# Mutating a minibinder against the Dnt WIF domain

The target was the WIF domain of the tyrosine-protein kinase Dnt from Drosophila melanogaster.

Target sequence: VFLNPVEVMRLLGVSAEVYYVREGHINNYALNFIVPVPANVKDISFTWQSLAGRGLPYSINVVSSDQEVLPRPAINVSHSGEIPTTIQTWSIALKCSGLKAAEVDVTVSLEVVLNRSLNNVTHLVFRRKKIC

Starting binder sequence: GLIREIIELIQQNRDYQNPYILELLKNQIYDLLIDEVLEILEIIKETGITEEEYYEIREELYEIAEEIHEEIVEIIDELAA

Computed backbone of the complex, before any changes:
């Protein structure tokens, strides 16, 4: 799971990649980085690919800290399924209600099952600060 | 090499007063360290070692990369102070 250069440019104003997981190695340093989402940016995206030679079971949960200011973030993929073996990008729509200006915390929780029989499950939490 | 690339990133991102750019710089350096680990592992994979030996080396290389990164972060934080 990573942020491609287009997404990093949209959020931070530089062309770079941010890797959260590379070949099974978790970058906890990147996960602790709370990424800002500027007022004019209406969605956020993530890019993923299974390198296991098979789809990996996942579940996604998205939480807004202030549902009056930023109600129900919407994802464009199923909340559960399998991470594909091809590189794919998915997104979360972040529509501010327009009721007031505030900074809203958005927490994206991703659970990936690496081996169910060994109870090998990875939990990733991505933090965003949406400016409304 | 790796050290040159790290120096170039630091020189290009001299805006130490912007906390978001500073955190991105630290992460870009992390990714460069991981790039180096992965290159070493590709070479080692071709030497015919066992799968168990490969994963032991992999874990040690990641630990070394984490230690190097922590030291570089400390230096960057001192430069930004």
């Amino acid at each position: 799971v990573f942020l491609n250069p287009v997404e990093v440019m949209r959020l931070l104003g530089v062309s770079a990649e941010v890797y959260y997981v590379r070949e099974g190695h978790i970058n906890n340093y990147a996960l602790n980085f709370i990424v800002p989402v500027p007022a004019n940016v209406k969605d956020i995206s993530f890019t993923w690919q299974s390198l296991a030679g098979r789809g990996l079971p996942y579940s996604i949960n998205v939480v807004s800290s202030d549902q009056e200011v930023l109600p129900r973030p919407a994802i464009n993929v199923s909340h559960s399924g399998e991470i594909p073996t091809t590189i794919q990008t998915w997104s979360i729509a972040l529509k501010c209600s327009g009721l007031k200006a505030a900074e809203v915390d958005v927490t994206v929780s991703l659970e990936v099952v690496l081996n169910r029989s060994l109870n090998n499950v990875t939990h990733l939490v991505f933090r965003r600060k949406k400016i409304c | 090499g790796l050290i040159r690339e790290i120096i170039e990133l630091i020189q290009q991102n001299r805006d130490y007063q912007n906390p978001y750019i500073l955190e991105l710089l630290k992460n870009q350096i992390y990714d460069l360290l991981i790039d180096e680990v992965l290159e070493i592992l590709e070479i080692i994979k071709e030497t015919g070692i066992t799968e168990e030996e490969y994963y032991e080396i992999r874990e040690e290389l990641y630990e070394i990369a984490e230690e190097i990164h922590e030291e570089i972060v400390e230096i960057i934080d001192e430069l930004a102070a």

All structures and effects on binding were computed, not measured.

## Candidate 1: D31N, L32I, E66D

The thing to know about D31N, L32I and E66D is that together they left predicted binding about where it was. The first two lay in binder helix 2 and the third in helix 3. Neither the starting design nor this candidate could be placed reliably on the target, so there were no contacts to compare. The starting design remained the incumbent, the best so far and the parent of the next candidate.

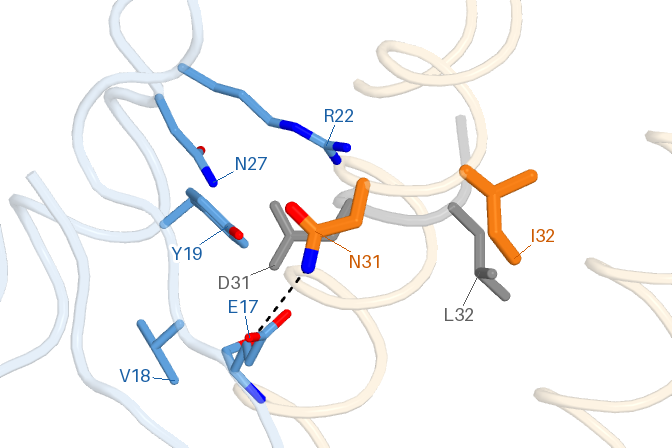
D31N and L32I, with old side chains in gray, new ones in orange, and target E17, V18, Y19, R22 and N27 in blue. Here and below, any dashes link polar atoms that lie close in one sampled model; only those that persist from model to model count as bonds in the text.

## Candidate 2: Y20M, N27T, D35E

Entry note: the Y20M, N27T, D35E variant was predicted to bind less tightly than the incumbent. Along binder helix 2, it lost an aromatic ring, exchanged an amide for a branched alcohol and lengthened an acid. With the binding mode still unresolved, the decline had no structural explanation. The mutations were dropped.

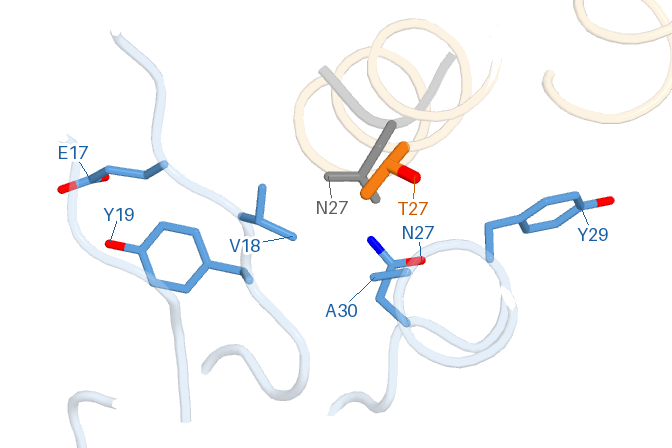
Binder N27T among target E17, V18, Y19, N27, Y29 and A30.

## Candidate 3: I34L, L38F, E66D

I34L, L38F and E66D in the binder slightly strengthened modelled binding. A defined complex emerged, with binder L34 against target R22 and H25, and binder F38 against target R22 and E23. These helix 2 side chains plausibly covered the hydrocarbon stems of the charged target residues. Binder D66, in helix 3, made no persistent contact. Their separate effects were unknown, and all three entered the new incumbent.

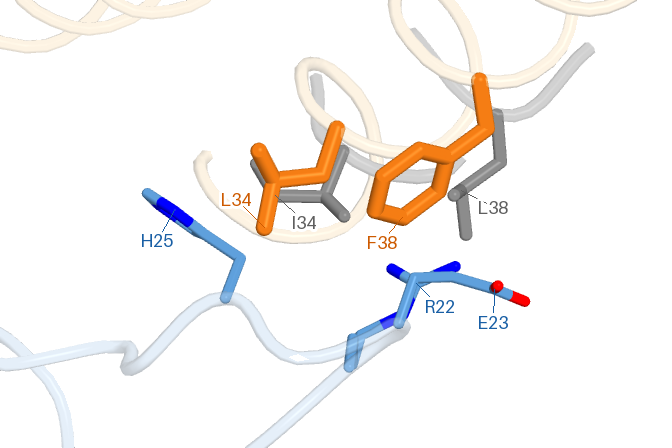
L38F and I34L beside target R22, E23 and H25.

## Candidate 4: Q28V, D31Y, D35Y

The main finding on Q28V, D31Y and D35Y was that they greatly weakened the predicted interaction. In helix 2, binder Q28 had only grazed target A16, but D31 and D35 had both formed salt bridges with target R22. The mutant had no dependable placement. Replacing both acids with bulky neutral rings probably removed a charge anchor, although the valine could also have contributed. The incumbent stayed.

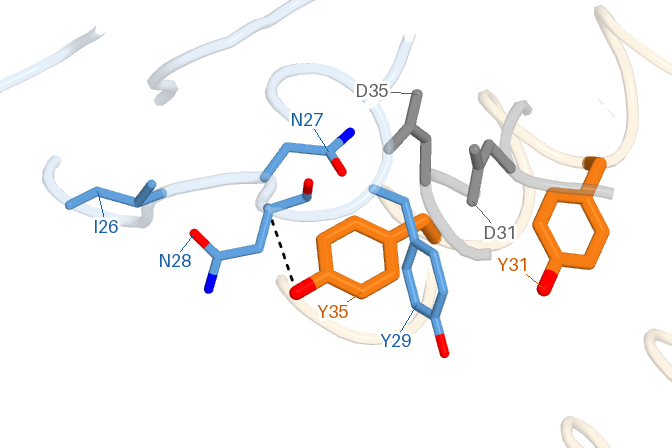
D35Y and D31Y near target I26, N27, N28 and Y29, with the old binder overlaid on the new pose.

## Candidate 5: D31N

Entry note: the D31N variant was expected to bind less tightly than the incumbent. Binder D31 had rested against target Y19 and held target R22 through a salt bridge and a hydrogen bond from its own backbone. With asparagine, the complex became uncertain. Because the amide is nearly the same size as the acid, the lost charge was the likely cause. D31 was retained.

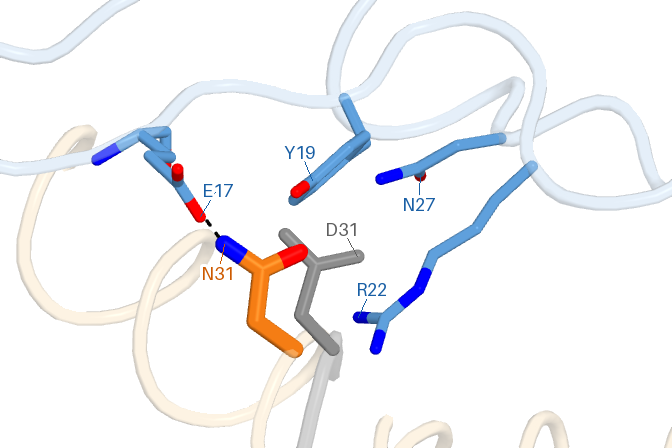
D31N with target E17, Y19, R22 and N27.

## Candidate 6: L24D

L24D in the binder sharply weakened computed binding. From helix 2, the leucine had nestled against target V8, L12, V14 and A16, a nonpolar patch spanning a helix and a loop. Aspartate left no well-defined binding mode, presumably because a carboxylate there would shed water without finding a side chain to pair with. The mutation was discarded.

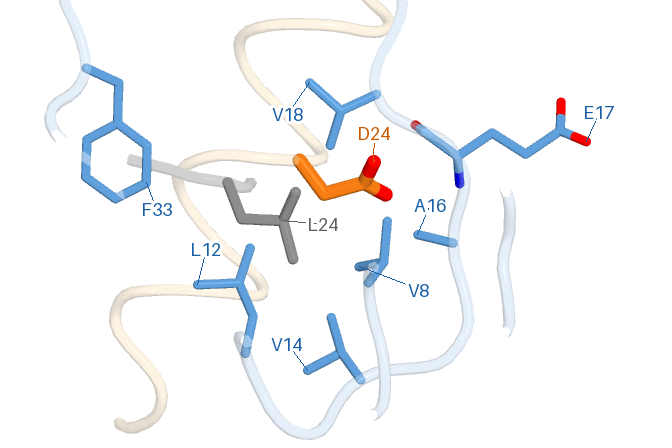
L24D facing target V8, L12, V14, A16 and their neighbours.

## Candidate 7: Q28M

The thing to know about Q28M is that it left the predicted interaction essentially unchanged. The helix 2 glutamine had brushed target A16, and methionine found no lasting partner. Binder Y30 and V73 gained packing against target H25 and Y29, respectively, while binder I21 and L24 lost it with target V14 and V8. These shifts may have cancelled out. The incumbent kept Q28.

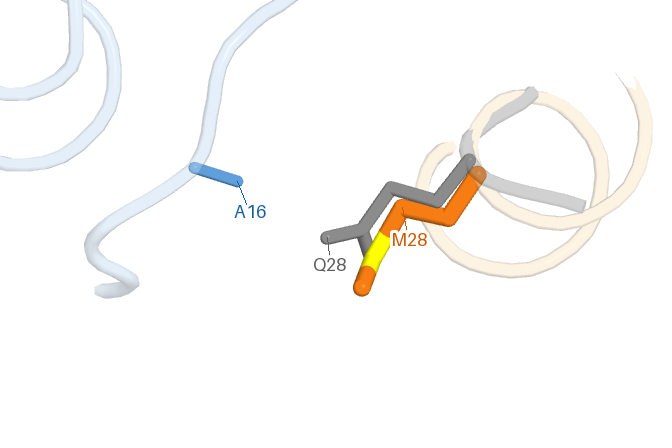
Q28M next to target A16.

## Candidate 8: D35Q, H69V

Entry note: the D35Q, H69V variant had weaker predicted affinity than the incumbent. Binder D35 had paired with target R22, and H69, in helix 3, had leaned on target Y29. The candidate's position on the target was unresolved. Either neutralizing the acid or replacing the ring with a short side chain could have been responsible, and neither mutation was kept.

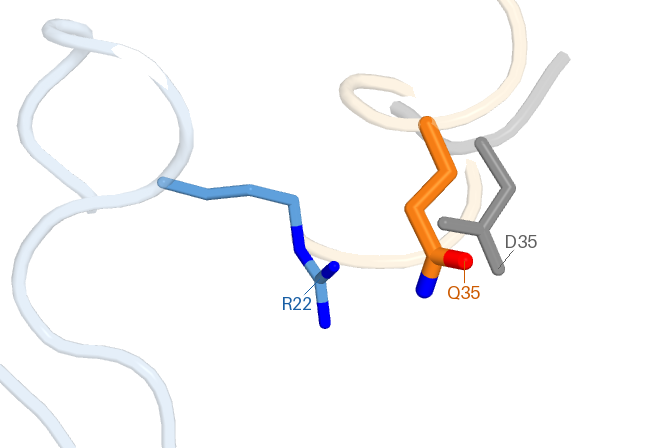
D35Q beside target R22.

## Candidate 9: N27W

N27W in the binder greatly strengthened predicted binding. The helix 2 asparagine had hydrogen-bonded to target N27 and touched target Y29 and A30. Tryptophan instead reached target L3, V18, Y19, Y20, A30 and F33, and hydrogen-bonded to the backbone of target Y19. The indole seemed to suit this pocket by combining a broad nonpolar face with an NH donor.

Nearby, binder D31 gained its own hydrogen bond to the target Y19 backbone, and binder Q28 settled against target A16. Binder I21 and L24 lost contact with target V14 and A16, respectively. This candidate became the incumbent.

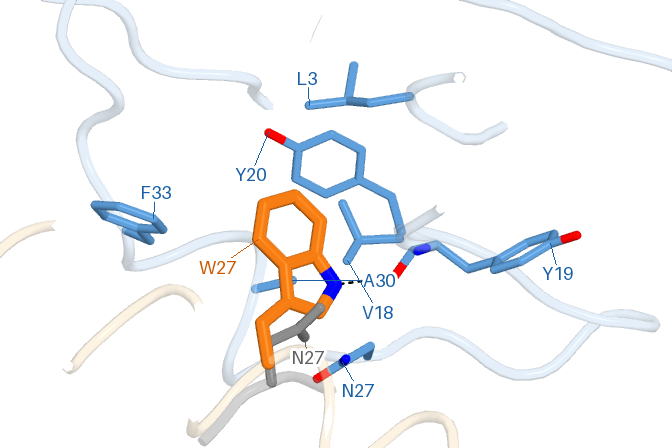
Binder N27W among target L3, V18, Y19, Y20, N27, A30 and F33.

## Candidate 10: W27M, F38H, H69V

The main point about W27M, F38H and H69V was that they severely weakened the modelled interaction. Binder W27 had filled the pocket, F38 had covered target R22 and E23, and H69 had met target Y29. No reliable complex remained. Reduced nonpolar or ring surface was a plausible cause, but the cost could not be divided among the sites. The incumbent stood.

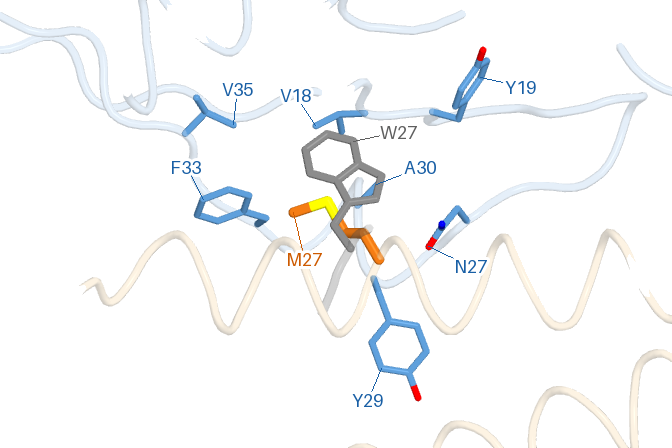
W27M with target V18, Y19, N27, Y29, A30, F33 and V35.

## Candidate 11: Y20I

Entry note: the binder's Y20I variant was predicted to bind slightly less tightly than the incumbent. Early in helix 2, the tyrosine had touched target F33 and P36, whereas isoleucine reached only P36. Binder L34 also lost its packing against target R22. Whether either loss caused the small decline was unclear. The mutation was not carried forward.

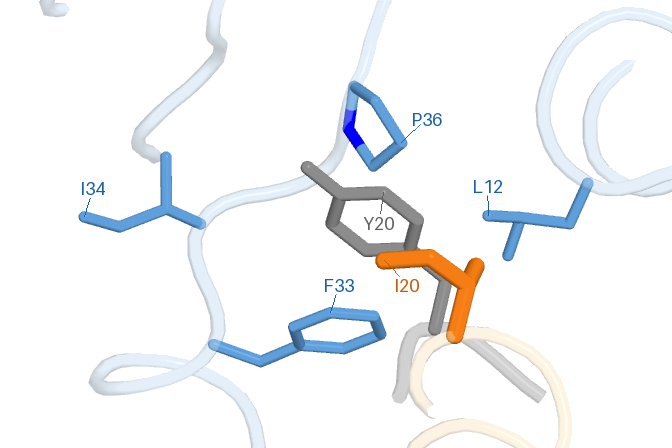
Binder Y20I near target L12, F33, I34 and P36.

## Candidate 12: W27N, E42R

W27N and E42R in the binder greatly weakened computed binding. The restored asparagine hydrogen-bonded to target N27 and touched target Y29, giving up the pocket contacts. Binder L24 and Q28 lost target V8 and A16, and binder D31 lost its bond to the target Y19 backbone. Position 42, later in helix 2, had no stable contact in either form, so the missing indole was the likelier cause. Both mutations were rejected.

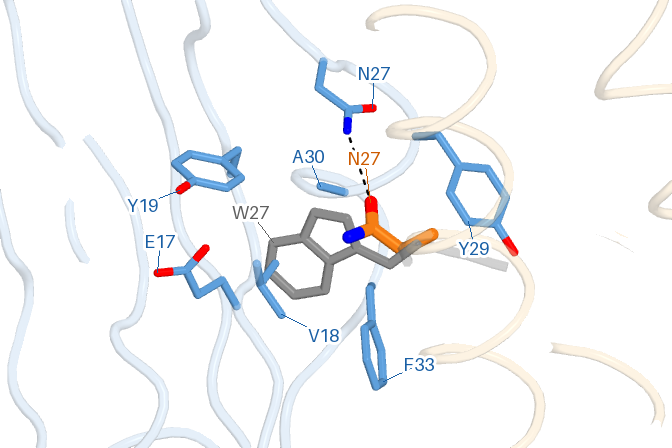
W27N with target E17, V18, Y19, N27, Y29, A30 and F33.

## Candidate 13: D31Q, D35E

The thing to know about D31Q and D35E is that they made the predicted interaction far weaker. Both binder aspartates had formed salt bridges with target R22, and D31 had also bonded to the target Y19 backbone. The mutant could not be positioned with confidence. Both side chains grew by a methylene and position 31 lost its charge, so altered reach, altered charge or both may have broken the network. The aspartates stayed.

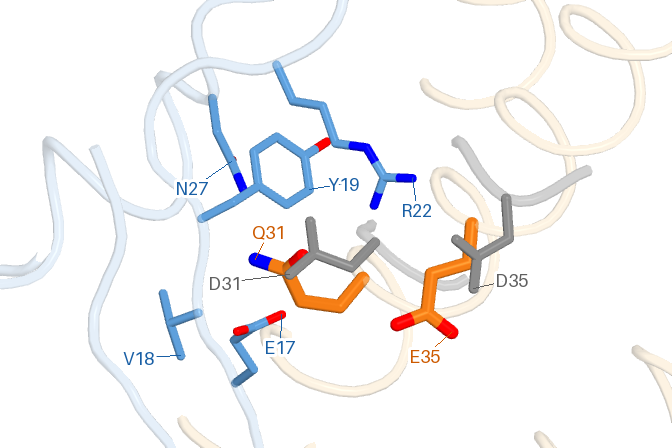
D31Q and D35E near target E17, V18, Y19, R22 and N27.

## Candidate 14: N13Y, I44V

Entry note: the N13Y, I44V variant was modelled as binding slightly more tightly than the incumbent. Binder N13, in a loop, had made no regular contact, but tyrosine reached target V14, on the nonpolar patch used by binder L24. Position 44, in helix 2, had no consistent partner before or after. The added ring contact offered a reasonable explanation, though it was not tested alone. Both mutations joined the incumbent.

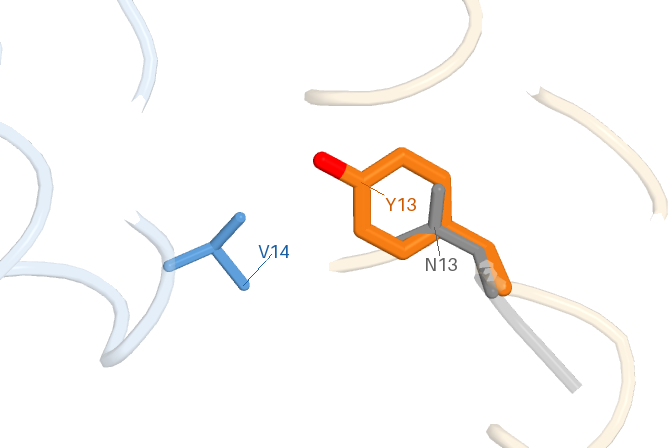
N13Y beside target V14.

## Candidate 15: W27N, Y62I

W27N and Y62I in the binder weakened predicted binding. Asparagine again exchanged the pocket for target N27 and Y29, with the same losses at binder L24, Q28 and D31 as in candidate 12. In helix 3, isoleucine preserved the contact of binder Y62 with target H25.

New contacts, including hydrogen bonds from binder Q28 and R58 to the backbones of target E17 and E23, did not make up the deficit. Removing tryptophan again looked like the main cost, and the incumbent was unchanged.

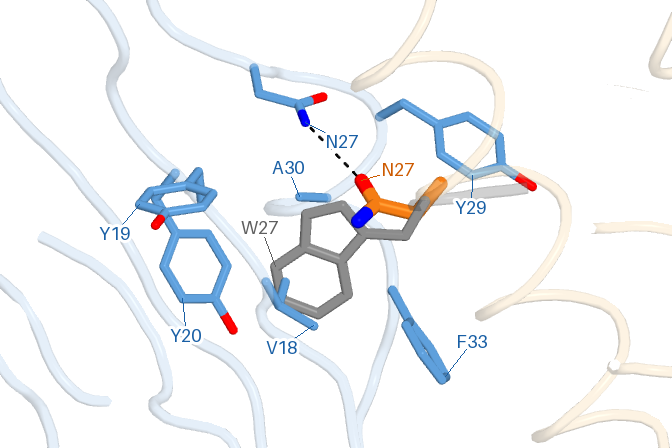
W27N among target V18, Y19, Y20, N27, Y29, A30 and F33.

## Candidate 16: K26L

The finding on K26L was that it weakened the computed interaction. At this helix 2 position, both lysine and leucine lay against target Y29. Binder E23 switched from a side-chain to a backbone hydrogen bond with that tyrosine, while binder Y62 and D66 gained hydrogen bonds to the target E23 backbone and target H25. These mixed changes did not clearly explain the decline. K26 was retained.

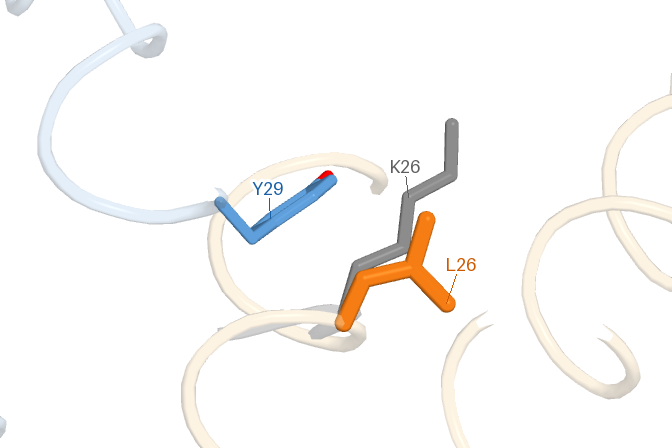
K26L next to target Y29.

## Candidate 17: Y20D, E74K

Entry note: the binder's Y20D, E74K variant was predicted to bind more tightly than the incumbent. Binder D20 kept the contact with target P36 but not F33, much as isoleucine had. Position 74, in helix 3, had no sustained target contact in either form, although neighbouring V73 gained packing against target Y29.

The contacts did not fully account for the gain. Longer-range electrostatics may have helped, but neither charge change was isolated. Both were carried into the new incumbent.

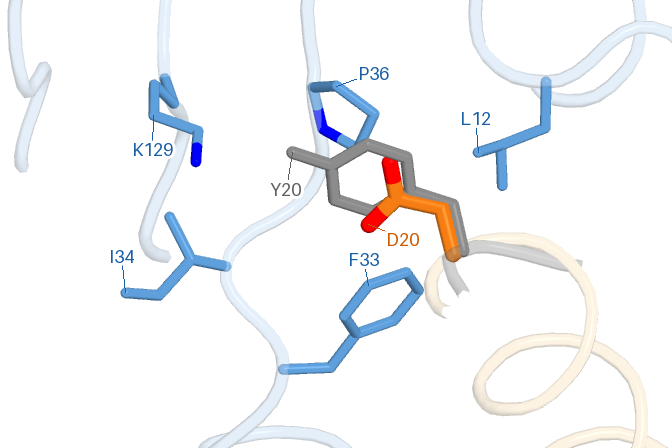
Binder Y20D near target L12, F33, I34, P36 and K129.

## Candidate 18: D31N, L79I

D31N and L79I in the binder greatly weakened modelled binding. Binder D31 had engaged target Y19 and R22, whereas asparagine made only a hydrogen bond to the target E17 backbone. Binder L34 lost target H25, and new hydrogen bonds from binder K26, Y62 and D66 did not compensate. Position 79, in helix 3, had no lasting contact either way. Together with candidate 5, this pointed to the lost carboxylate. Neither mutation was kept.

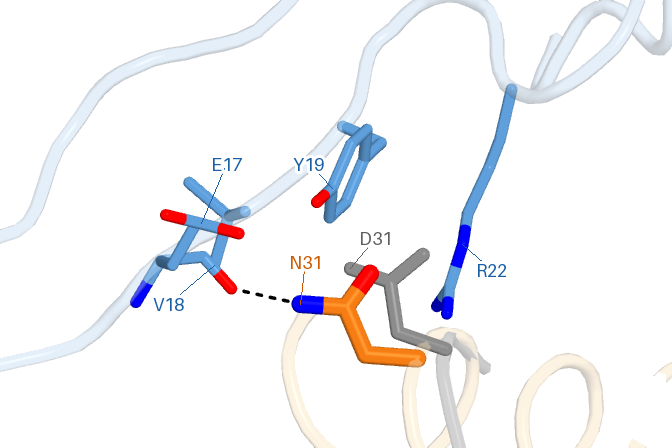
D31N with target E17, V18, Y19 and R22.

## Final design: N13Y, Y20D, N27W, I34L, L38F, I44V, E66D, E74K

Candidate 17 was the best design overall, with a confidently modelled interface and far better predicted binding than the start.

Final binder sequence: GLIREIIELIQQYRDYQNPDILELLKWQIYDLLLDEVFEILEIVKETGITEEEYYEIREELYEIADEIHEEIVKIIDELAA

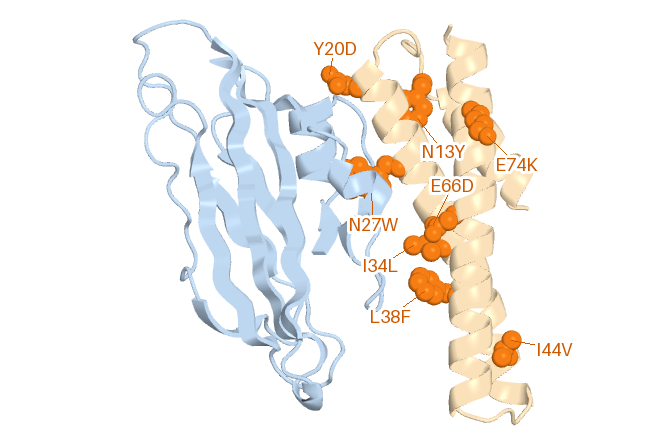
The final complex, with the target in pale blue, the binder in pale orange and side chains that differ from the start as orange spheres.

## What this target wanted from a binder

The predictions favored an interface carried by binder helix 2. Tryptophan at position 27 gave the largest gain, filling the pocket lined by target L3, V18, Y19, Y20, A30 and F33 while bonding to the Y19 backbone. On one side, binder L24 supplied a nonpolar side chain for target V8, L12 and V14. On the other, short acids at binder positions 31 and 35 paired with target R22. The evidence was firmer for D31, since D35 was never mutated alone.

Around this core, the favored designs placed binder L34 and F38 over target R22, E23 and H25, and binder Y13 on target V14, although these all arrived in combinations, as did D20 and K74. Binder K26, H69 and V73 lay against target Y29, with lysine preferred to leucine at 26.

The predictions argued against an acid at binder position 24, a smaller replacement for W27 and a neutral residue at 31, even one as similar as asparagine. Combinations that lengthened or neutralized D35 also fared worse. Extra hydrogen bonds elsewhere did not restore predicted affinity in candidates lacking W27 or D31.